# Antibody variants against a cyclophilin TM1367-like domain-containing protein

The target was a cyclophilin TM1367-like domain-containing protein from Nitrososphaerota.

Target sequence: MKRIINVVFLDLDNKNVRIELNDALSPKTFKAILDNLPVEVSINKWGEELYTDRTTIAVGQEDNAKTEVNELDVAYWPEGNALCLFYGPTPISKNGKIITYSPVNIIGKIVDSSNKDDILNQIKERAKVIIGKSI

Starting antibody Fv, numbered sequentially along each chain: VH: QVQLVQSGAEVKKPGASVKVSCKASGYTFTAVFSHWVRQAPGQGLEWIGYIALEFGETYYNQKFKNRVTMTRDTSTSTAYMELSRLRSEDTAVYYCARRYFDEDDYIWAMSIWGQGTTLTVSS VL: DIQMTQSPSSLSASVGDRVTITCKASESLGPYLRKYLNWYQQKPGKAPKLLIYAASSLQSGVPSRFSGSGSGTDFTLTISPVQAEDFATYYCQQQGPRSATFGAGTKLELK

Co-folded model of the target and the binder:
């Protein structure tokens, strides 16, 4: 099952990142996210990863959790209760692999990365976002 | 054998700035993080921040973020920490320390430390 | 950020004793986050020295009388038997992605 959600950057002229969620790898997480939207939180930059502050979404690590992810993967980080957008390498990434801080539940992909550099360059430390179902 | 050698002791007036250097020798500079940690007289260790040496990204303790700047010069294998608007409470020993990992292992620890740089801030 | 509460603040011991130092995290460190819990020794006038990383892994060159254990919020450094050169201050430390937090330290004193 697939669903479109949006990350709207309130401090960046309402720039919008579209995410396609699917339930293939992390079906419990997929459901938990959809059941708890909309979410208004701050999002942080760590290398070329964006990750939210702790959300109200609560779900445990799933069997397919990973510490290596692909460019444009979207994941849920159980230990931080956070949504993570992997535009590129984190500070601990090596050998062309994107390495996470701790295991994450893969839940989808960023649909359009054409504004990646614009978004990453405008976020100094953190930004305010609303994460919601497709408008 | 990797060694971290820091610049010498500093005496500063309140309101001034200090820039401490940390030169690495014996191994690649760009493969690790450089942490900065301070210790006031008779006190414990206080983390100031780190710089990711390959890309120059910095992450600071919130307490210091408006007064600290960390930089590096890969050509000289040197990391720098500058602290501005000094106060008497900034009197401390300042350490650089490296976190690094090789291809096969993660060591999420400060495994290599400089000798420390004493800063005295007095009116 | 995770806060680390270290106890006791000081203790006295004799050579040959078994001592334990505890460190409590403000949030549970799950099985993977244990990789980010470290212990350091510091002698007067010297830089800290890494003893234990990943909660229980002994750093190269550190004697086997040092050991680390723990999970969740509760972590322990054990020294058994204490030697004359072990009188020093000990710090736990948690490494986050954007931060690091030290415990307040435990001073181990002779007698």
């Amino acid at each position: 099952m697939k669903r479109i959600i949006n990350v709207v950057f309130l401090d960046l002229d309402n720039k919008n990142v579209r995410i396609e969620l699917n339930d293939a790898l992390s079906p419990k997480t997929f459901k938990a996210i959809l059941d708890n939207l909309p979410v208004e939180v701050s999002i942080n930059k760590w290398g070329e990863e964006l990750y939210t502050d702790r959300t109200t979404i609560a779900v445990g690590q799933e069997d397919n959790a990973k510490t290596e992810v692909n460019e444009l993967d979207v994941a849920y980080w159980p230990e931080g209760n956070a949504l993570c957008l992997f535009y590129g390498p984190t500070p601990i990434s090596k050998n062309g692999k994107i390495i996470t801080y701790s295991p994450v539940n893969i839940i989808g992909k960023i649909v359009d990365s054409s504004n990646k550099d614009d978004i990453l360059n405008q976020i100094k430390e953190r930004a305010k976002v609303i994460i919601g179902k497709s408008i | 054998q990797v060694q971290l050698v820091q610049s010498g002791a500093e005496v500063k007036k309140p309101g001034a700035s200090v820039k401490v250097s940390c030169k690495a020798s014996g191994y690649t500079f760009t493969a690790v993080f450089s942490h900065w940690v301070r210790q006031a007289p008779g006190q414990g260790l206080e983390w100031i921040g780190y710089i990711a040496l390959e890309f120059g990204e910095t992450y600071y303790n919130q307490k210091f973020k408006n007064r600290v700047t960390m930089t590096r010069d890969t050509s000289t294998s040197t990391a720098y920490m500058e602290l501005s608007r000094l106060r008497s409470e900034d009197t401390a020993v300042y350490y650089c320390a490296r976190r690094y990992f090789d291809e096969d292992d993660y060591i999420w620890a400060m495994s290599i430390w400089g000798q420390g740089t004493t800063l005295t801030v007095s009116s | 950020d995770i806060q680390m509460t270290q106890s006791p603040s000081s203790l006295s011991a004799s050579v040959g004793d078994r001592v334990t130092i505890t460190c409590k995290a403000s949030e549970s460190l799950g099985p993977y986050l244990r990789k980010y819990l470290n212990w350091y020794q510091q002698k007067p006038g010297k830089a800290p020295k890494l003893l234990i990383y990943a909660a229980s892994s002994l750093q190269s060159g550190v004697p086997s009388r040092f050991s680390g254990s723990g999970s969740g919020t509760d972590f322990t450094l054990t020294i058994s038997p204490v030697q004359a050169e072990d009188f020093a201050t000990y710090y736990c430390q948690q490494q986050g992605p954007r931060s690091a937090t030290f415990g307040a330290g435990t001073k181990l004193e002779l007698k």

All structures and outcomes here are a model's predictions, plausible but untested by experiment.

## Round 1: light-chain Tyr32Phe and Tyr36His

Two CDR-L1 tyrosines changed together. Light-chain Tyr32 had only grazed target Gln61, while light-chain Tyr36 had rested against target Tyr101 and hydrogen-bonded to its backbone.

The pair was predicted to bind more tightly than the start and became the working design. Phe32 lay against target Pro103 and made a backbone hydrogen bond to target Glu79. His36 stayed against target Tyr101 but gave up the hydrogen bond. Shedding a hydroxyl may have let ring 32 settle on the nonpolar proline, though this round could not separate the two mutations.

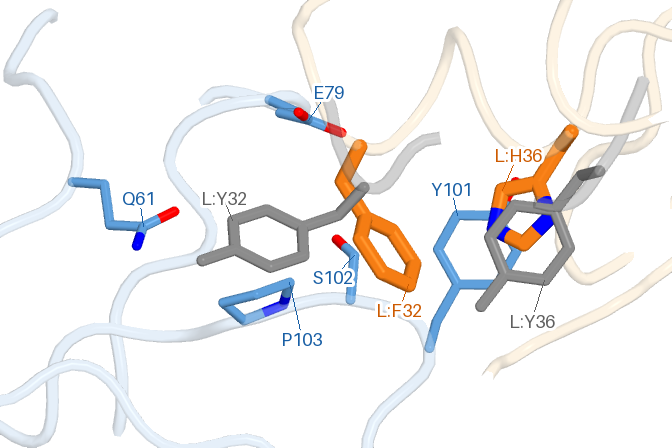
Light-chain Tyr32Phe and Tyr36His, with old side chains in gray, new ones in orange, and target Gln61, Glu79, Tyr101, Ser102 and Pro103 in blue. Here and below, any dashes link polar atoms that lie close in one sampled model; some don't hold up in repeat predictions, and the text doesn't count them.

## Round 2: heavy-chain Glu54Arg

This mutation reversed a charge in CDR-H2, where heavy-chain Glu54 had made only glancing contact with target Ser93.

Predicted binding was far weaker, so the glutamate stayed. The model could not place the variant reliably, leaving no new contacts to interpret. An arginine may have been repelled by nearby target Lys94, or simply been too long for the space.

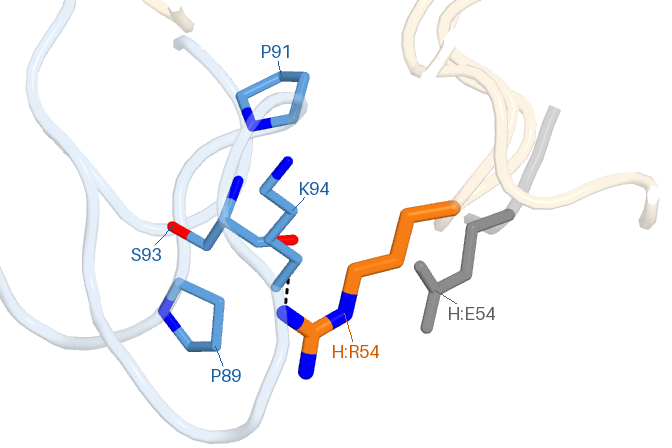
Heavy-chain Glu54Arg with target Pro89, Pro91, Ser93 and Lys94.

## Round 3: heavy-chain Phe33Tyr

Heavy-chain Phe33, in CDR-H1, had nestled against target Pro91 and Ile92. Tyrosine added a hydroxyl at the tip of that ring.

The variant was predicted to bind much more weakly and was dropped. Its docking was uncertain, but a likely explanation was that the hydroxyl had to shed water to enter a snug, nonpolar site and found no partner there.

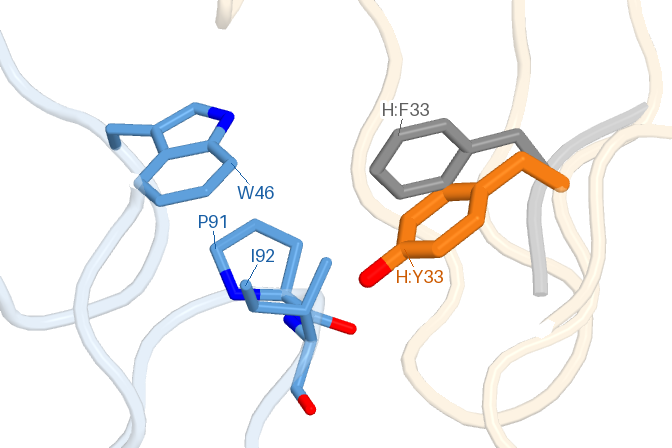
Heavy-chain Phe33Tyr, superimposed on the earlier design's pose, with target Trp46, Pro91 and Ile92.

## Round 4: light-chain His36Arg

Light-chain His36, whose ring had leaned on target Tyr101, became a long, flexible, positively charged arginine.

Modelled binding weakened sharply, and the working design kept its histidine. No dependable bound arrangement emerged. The surface around target Tyr101 and Ile92 probably suited a neutral ring better than a charge that would be costly to bury.

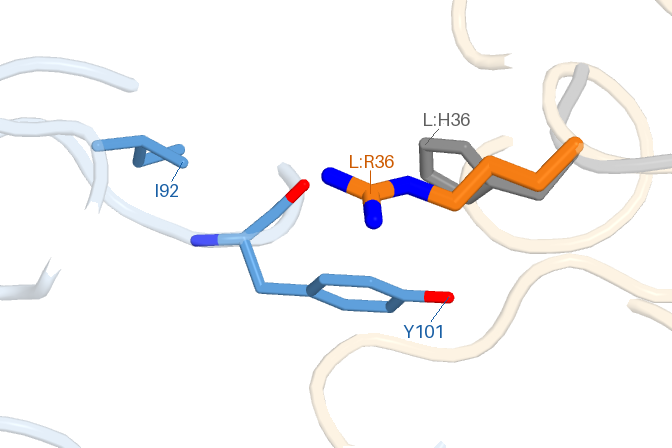
Light-chain His36Arg, overlaid on the earlier design's pose, with target Ile92 and Tyr101.

## Round 5: heavy-chain Tyr59Phe

In CDR-H2, heavy-chain Tyr59 had lain against target Trp46 and Pro91 and hydrogen-bonded to the backbone of target Gly47. Phenylalanine kept the ring and removed the hydroxyl.

This variant was expected to bind far more weakly and was set aside. The model could not settle on a complex. Since only the hydroxyl differed, its bond to the target backbone was probably an important anchor, perhaps also holding the ring in register.

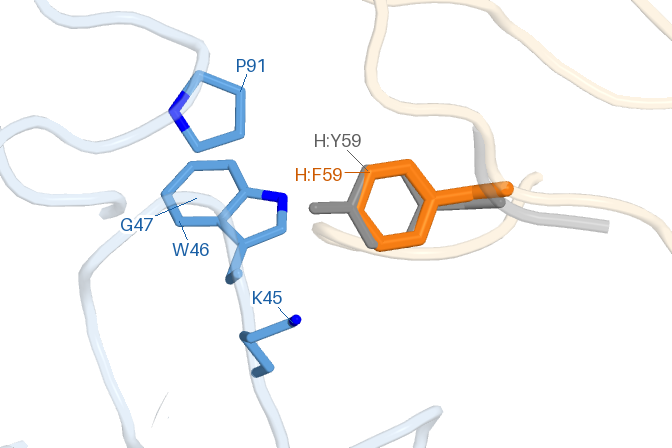
Heavy-chain Tyr59Phe with target Lys45, Trp46, Gly47 and Pro91.

## Round 6: heavy-chain Glu57Asp

In the working design, heavy-chain Glu57 had also hydrogen-bonded to the backbone of target Gly47. Aspartate carried the same charge on a side chain shorter by one methylene.

The model predicted tighter binding, and the mutation was carried forward. Asp57 lost the hydrogen bond and merely brushed target Gly47 and Pro91, so the contacts did not explain the gain. A shorter, less flexible acid may have been easier to accommodate beside this loop.

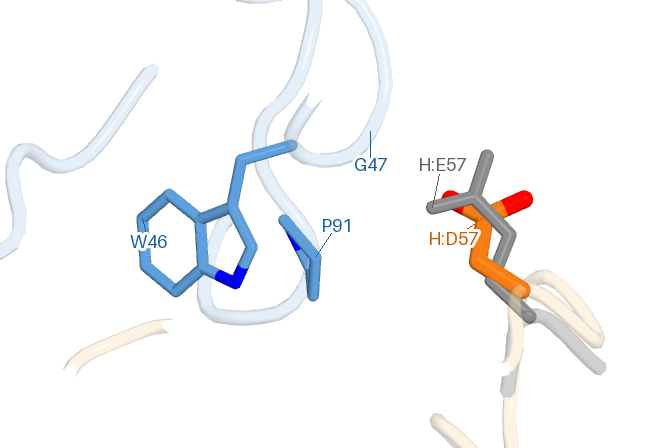
Heavy-chain Glu57Asp with target Trp46, Gly47 and Pro91.

## Round 7: light-chain His36Tyr

Light-chain His36, still resting on target Tyr101, was changed back to the starting tyrosine.

The reversion was predicted to bind much more weakly, so histidine remained. Tyr36 kept the ring contact and recovered its hydrogen bond to the backbone of target Tyr101. Elsewhere, heavy-chain Ala52 met target Pro91, while light-chain Leu33 lost its backbone hydrogen bond to target Glu79. The larger ring may have fitted poorly among its antibody neighbors in this design, but the target contacts alone did not account for so large a drop.

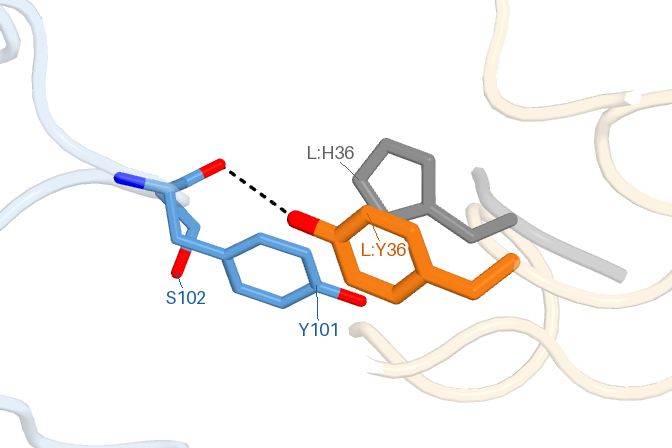
Light-chain His36Tyr with target Tyr101 and Ser102.

## Round 8: light-chain Arg98Ile

Light-chain Arg98, in CDR-L3, had stretched along target Asn44, Trp46 and Tyr51, hydrogen-bonded to the backbone of target Lys45 and formed a salt bridge with target Glu125. Isoleucine offered a shorter, branched hydrocarbon.

Computed binding was far weaker, and the mutation was discarded. No trustworthy pose was available to inspect. Isoleucine could supply neither side-chain hydrogen bonds nor charge, and hydrophobic bulk apparently did not compensate.

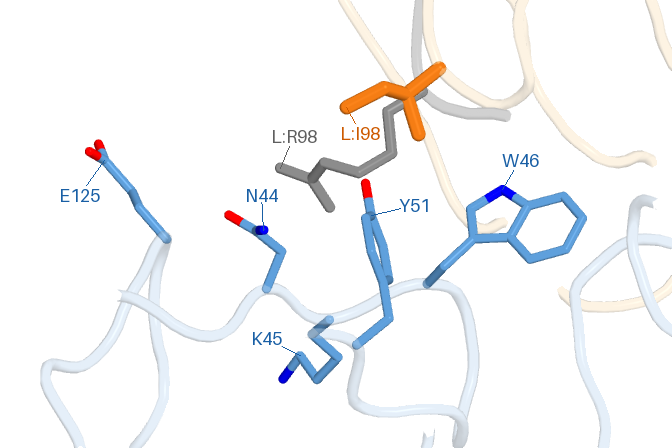
Light-chain Arg98Ile with target Asn44, Lys45, Trp46, Tyr51 and Glu125.

## Round 9: light-chain Arg98Thr

The same arginine, which had lain across target Trp46 and paired with target Glu125, was replaced by a small, polar threonine.

This too was predicted to bind much more weakly, leaving Arg98 in place. The complex was again uncertain. With both nonpolar and polar replacements faring badly, the site seemed to need arginine's reach, its charge or both, although the beta-branching shared by the replacements could also have hurt.

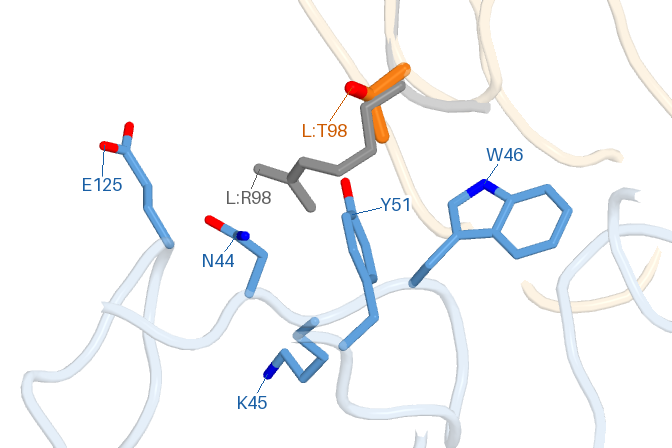
Light-chain Arg98Thr with target Asn44, Lys45, Trp46, Tyr51 and Glu125.

## Round 10: light-chain Gly96Phe

Light-chain Gly96 had only skimmed target Tyr101. Phenylalanine put a large ring at this CDR-L3 position.

The prediction was for weaker binding, and glycine was retained. Phe96 still scarcely reached target Tyr101. Light-chain Pro97 gained contact with target Trp77 and light-chain Arg98 hydrogen-bonded to the backbone of target Glu125, but heavy-chain Val32 left target Ile92. The ring added little of its own, and may have cost the loop the backbone freedom that glycine allows.

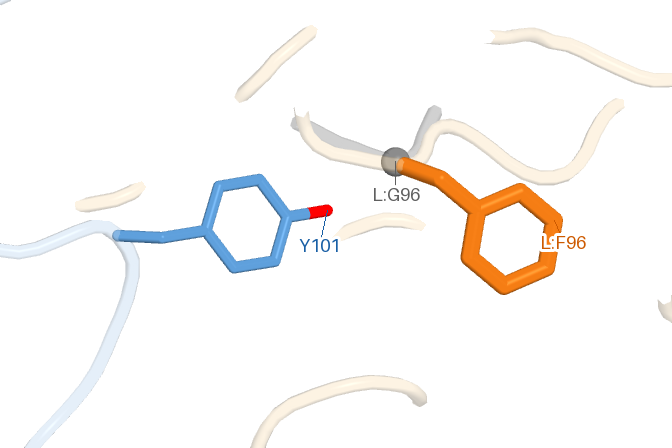
Light-chain Gly96Phe with target Tyr101.

## Round 11: heavy-chain Arg99Ser

Heavy-chain Arg99, at the base of CDR-H3, had made no lasting contact with the target. Serine removed its charge and most of its bulk.

The variant was predicted to bind more tightly and became the working design. Ser99 did not engage the target either, but the loop's contacts changed. Heavy-chain Phe101 traded packing against target Lys94 for Ile92, and heavy-chain Tyr106 hydrogen-bonded to the backbone of target Thr100. Heavy-chain Val32 and Phe55 lost contact with target Ile92 and Pro91, respectively. The benefit was presumably indirect, with a smaller residue letting CDR-H3 seat more comfortably.

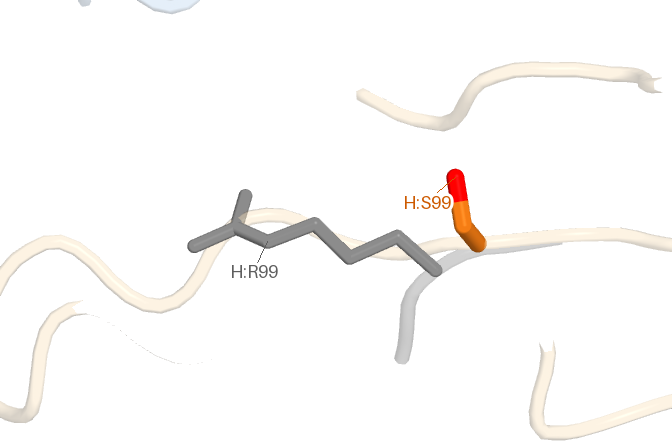
Heavy-chain Arg99Ser, with no target residue near enough to be drawn.

## Round 12: light-chain His36Tyr

Tyrosine again replaced light-chain His36, which had remained against target Tyr101, now in a design carrying heavy-chain Ser99.

Predicted binding tightened, and the mutation was kept. As in round 7, Tyr36 lay against target Tyr101 and bonded to its backbone. Light-chain Gln94 also gained a hydrogen bond to that residue, and heavy-chain Tyr106 switched its hydrogen bond from target Thr100 to Thr67. Light-chain Phe32 and Leu33 lost their backbone bonds to target Glu79.

Only heavy-chain Arg99Ser distinguished this background from that of round 7, yet the outcome reversed. The arginine may have crowded the tyrosine, directly or through CDR-H3, while leaving enough room for histidine.

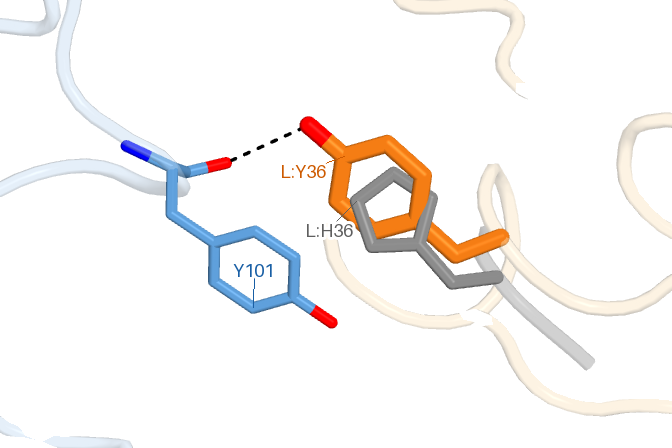
Light-chain His36Tyr with target Tyr101.

## Round 13: heavy-chain Phe101Ile

Heavy-chain Phe101 had covered target Ile92 and Ile99 and made a backbone hydrogen bond to target Lys94. Isoleucine kept the position hydrophobic but made it smaller and branched.

The model predicted much weaker binding, so phenylalanine stayed. Ile101 reached only target Ile92. Heavy-chain Ala31 also came away from target Lys94, and heavy-chain Tyr106 lost both its packing and its hydrogen bond with target Thr67. The broad ring probably bridged the target's isoleucines and steadied the rest of CDR-H3.

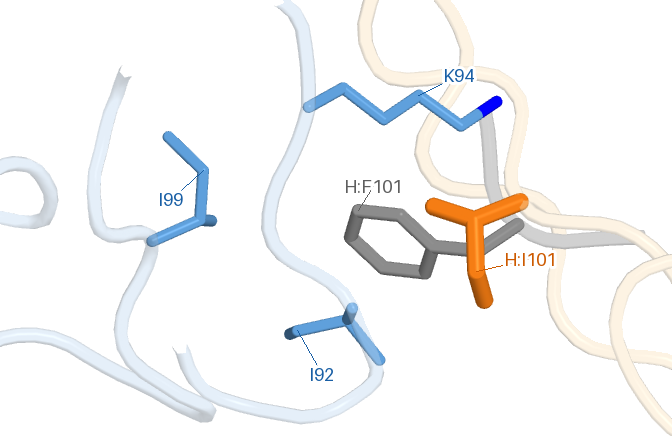
Heavy-chain Phe101Ile with target Ile92, Lys94 and Ile99.

## Round 14: heavy-chain Thr30Asp and light-chain Leu33Tyr

One mutation was made in each chain. Heavy-chain Thr30 had had no persistent target contact, whereas light-chain Leu33 had sat against target Glu79 and Tyr101.

Together they were predicted to weaken binding, and neither was kept. Asp30 stayed clear of the target. Tyr33 preserved the leucine's contacts and reached target Trp77, and both it and light-chain Phe32 gained backbone hydrogen bonds to target Glu79. Heavy-chain Ala31, however, lost touch with target Lys94. The aspartate may have disturbed CDR-H1, or the tyrosine may have strained CDR-L1, but neither was tried alone.

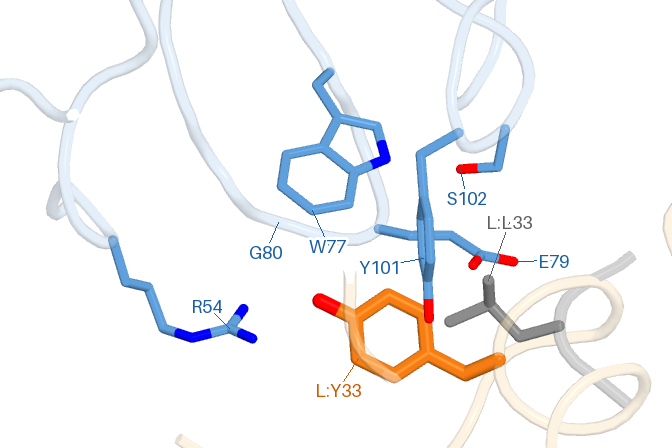
Light-chain Leu33Tyr with target Arg54, Trp77, Glu79, Gly80, Tyr101 and Ser102.

## Round 15: heavy-chain Trp108Leu and light-chain Phe32Tyr

Heavy-chain Trp108 had spanned target Trp46, Ile92 and Tyr101, and light-chain Phe32 had lain against target Thr67, Ser102 and Pro103. The first became a leucine, and the second regained its hydroxyl.

The variant was expected to bind far more weakly and was rejected. Leu108 retained only target Tyr101, Tyr32 moved to target Glu79, and the antibody shifted on the target. Heavy-chain Ala52 picked up target Pro91, and heavy-chain Phe55 met target Pro89 and Ser93. Meanwhile, heavy-chain Tyr59 slipped off target Pro91, and target Lys94 lost its contact with heavy-chain Ala31 and its bond to heavy-chain Phe101. Leucine was probably too small to replace the indole, though the added hydroxyl could have shared the blame.

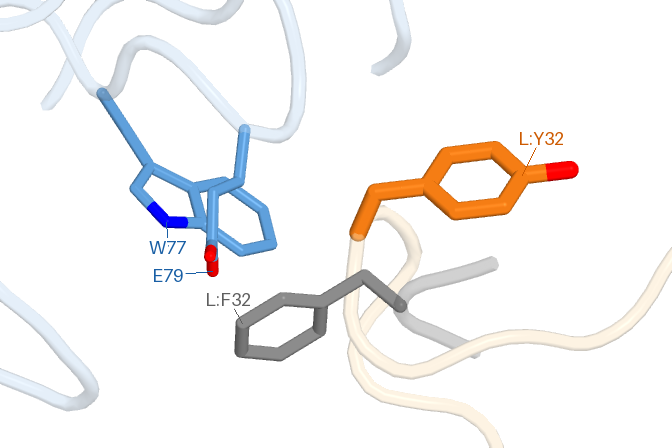
Light-chain Phe32Tyr, with the old binder superimposed on the new pose, beside target Trp77 and Glu79.

## The best design and what the target favors

The best design came from round 12 and was predicted to bind far more tightly than the start, with a confidently modelled interface. It carried heavy-chain Glu57Asp and Arg99Ser and light-chain Tyr32Phe, with light-chain position 36 back at tyrosine.

Final sequence: VH: QVQLVQSGAEVKKPGASVKVSCKASGYTFTAVFSHWVRQAPGQGLEWIGYIALEFGDTYYNQKFKNRVTMTRDTSTSTAYMELSRLRSEDTAVYYCARSYFDEDDYIWAMSIWGQGTTLTVSS VL: DIQMTQSPSSLSASVGDRVTITCKASESLGPFLRKYLNWYQQKPGKAPKLLIYAASSLQSGVPSRFSGSGSGTDFTLTISPVQAEDFATYYCQQQGPRSATFGAGTKLELK

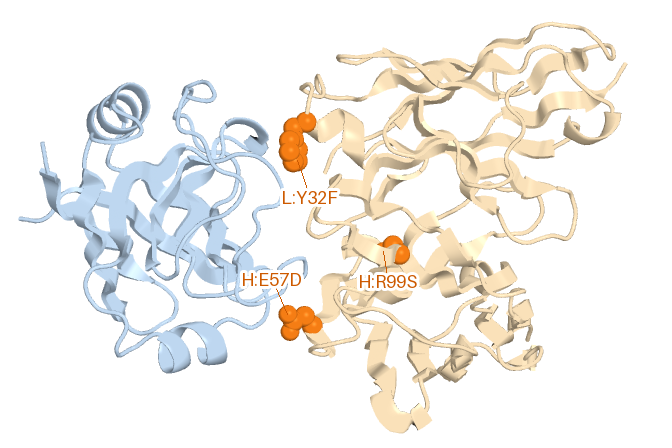
The whole final complex, with the target pale blue, the antibody pale orange, and side chains that differ from the start as orange spheres.

The predictions favor aromatic side chains over the target's Trp46, Pro91, Ile92, Ile99 and Tyr101. On the heavy chain, that means a phenylalanine at 33, a tyrosine at 59 to bond to the backbone of target Gly47, a broad ring at 101 and probably tryptophan at 108. On the light chain, they favor a long, positive side chain at 98, where arginine links the target's Trp46 surface to its Glu125, along with glycine at 96 and probably phenylalanine at 32.

Other modelled contacts were never tested by mutation. Heavy-chain Tyr50 and light-chain Pro97 hydrogen-bonded to target Trp46, as light-chain Gln94 and Gln95 did to target Tyr101. Heavy-chain Lys65 and Glu103 and light-chain Glu27 formed salt bridges with target Glu125, Lys94 and Arg54, respectively.

In supporting positions, the predictions prefer the shorter acid at heavy-chain 57 and a small serine at heavy-chain 99. Light-chain 36 suits a ring matched to that choice: tyrosine with the serine, histidine with the original arginine. They argue against arginine at heavy-chain 54 or light-chain 36, shrinking the central aromatics, adding a hydroxyl at heavy-chain 33 and removing the one at heavy-chain 59.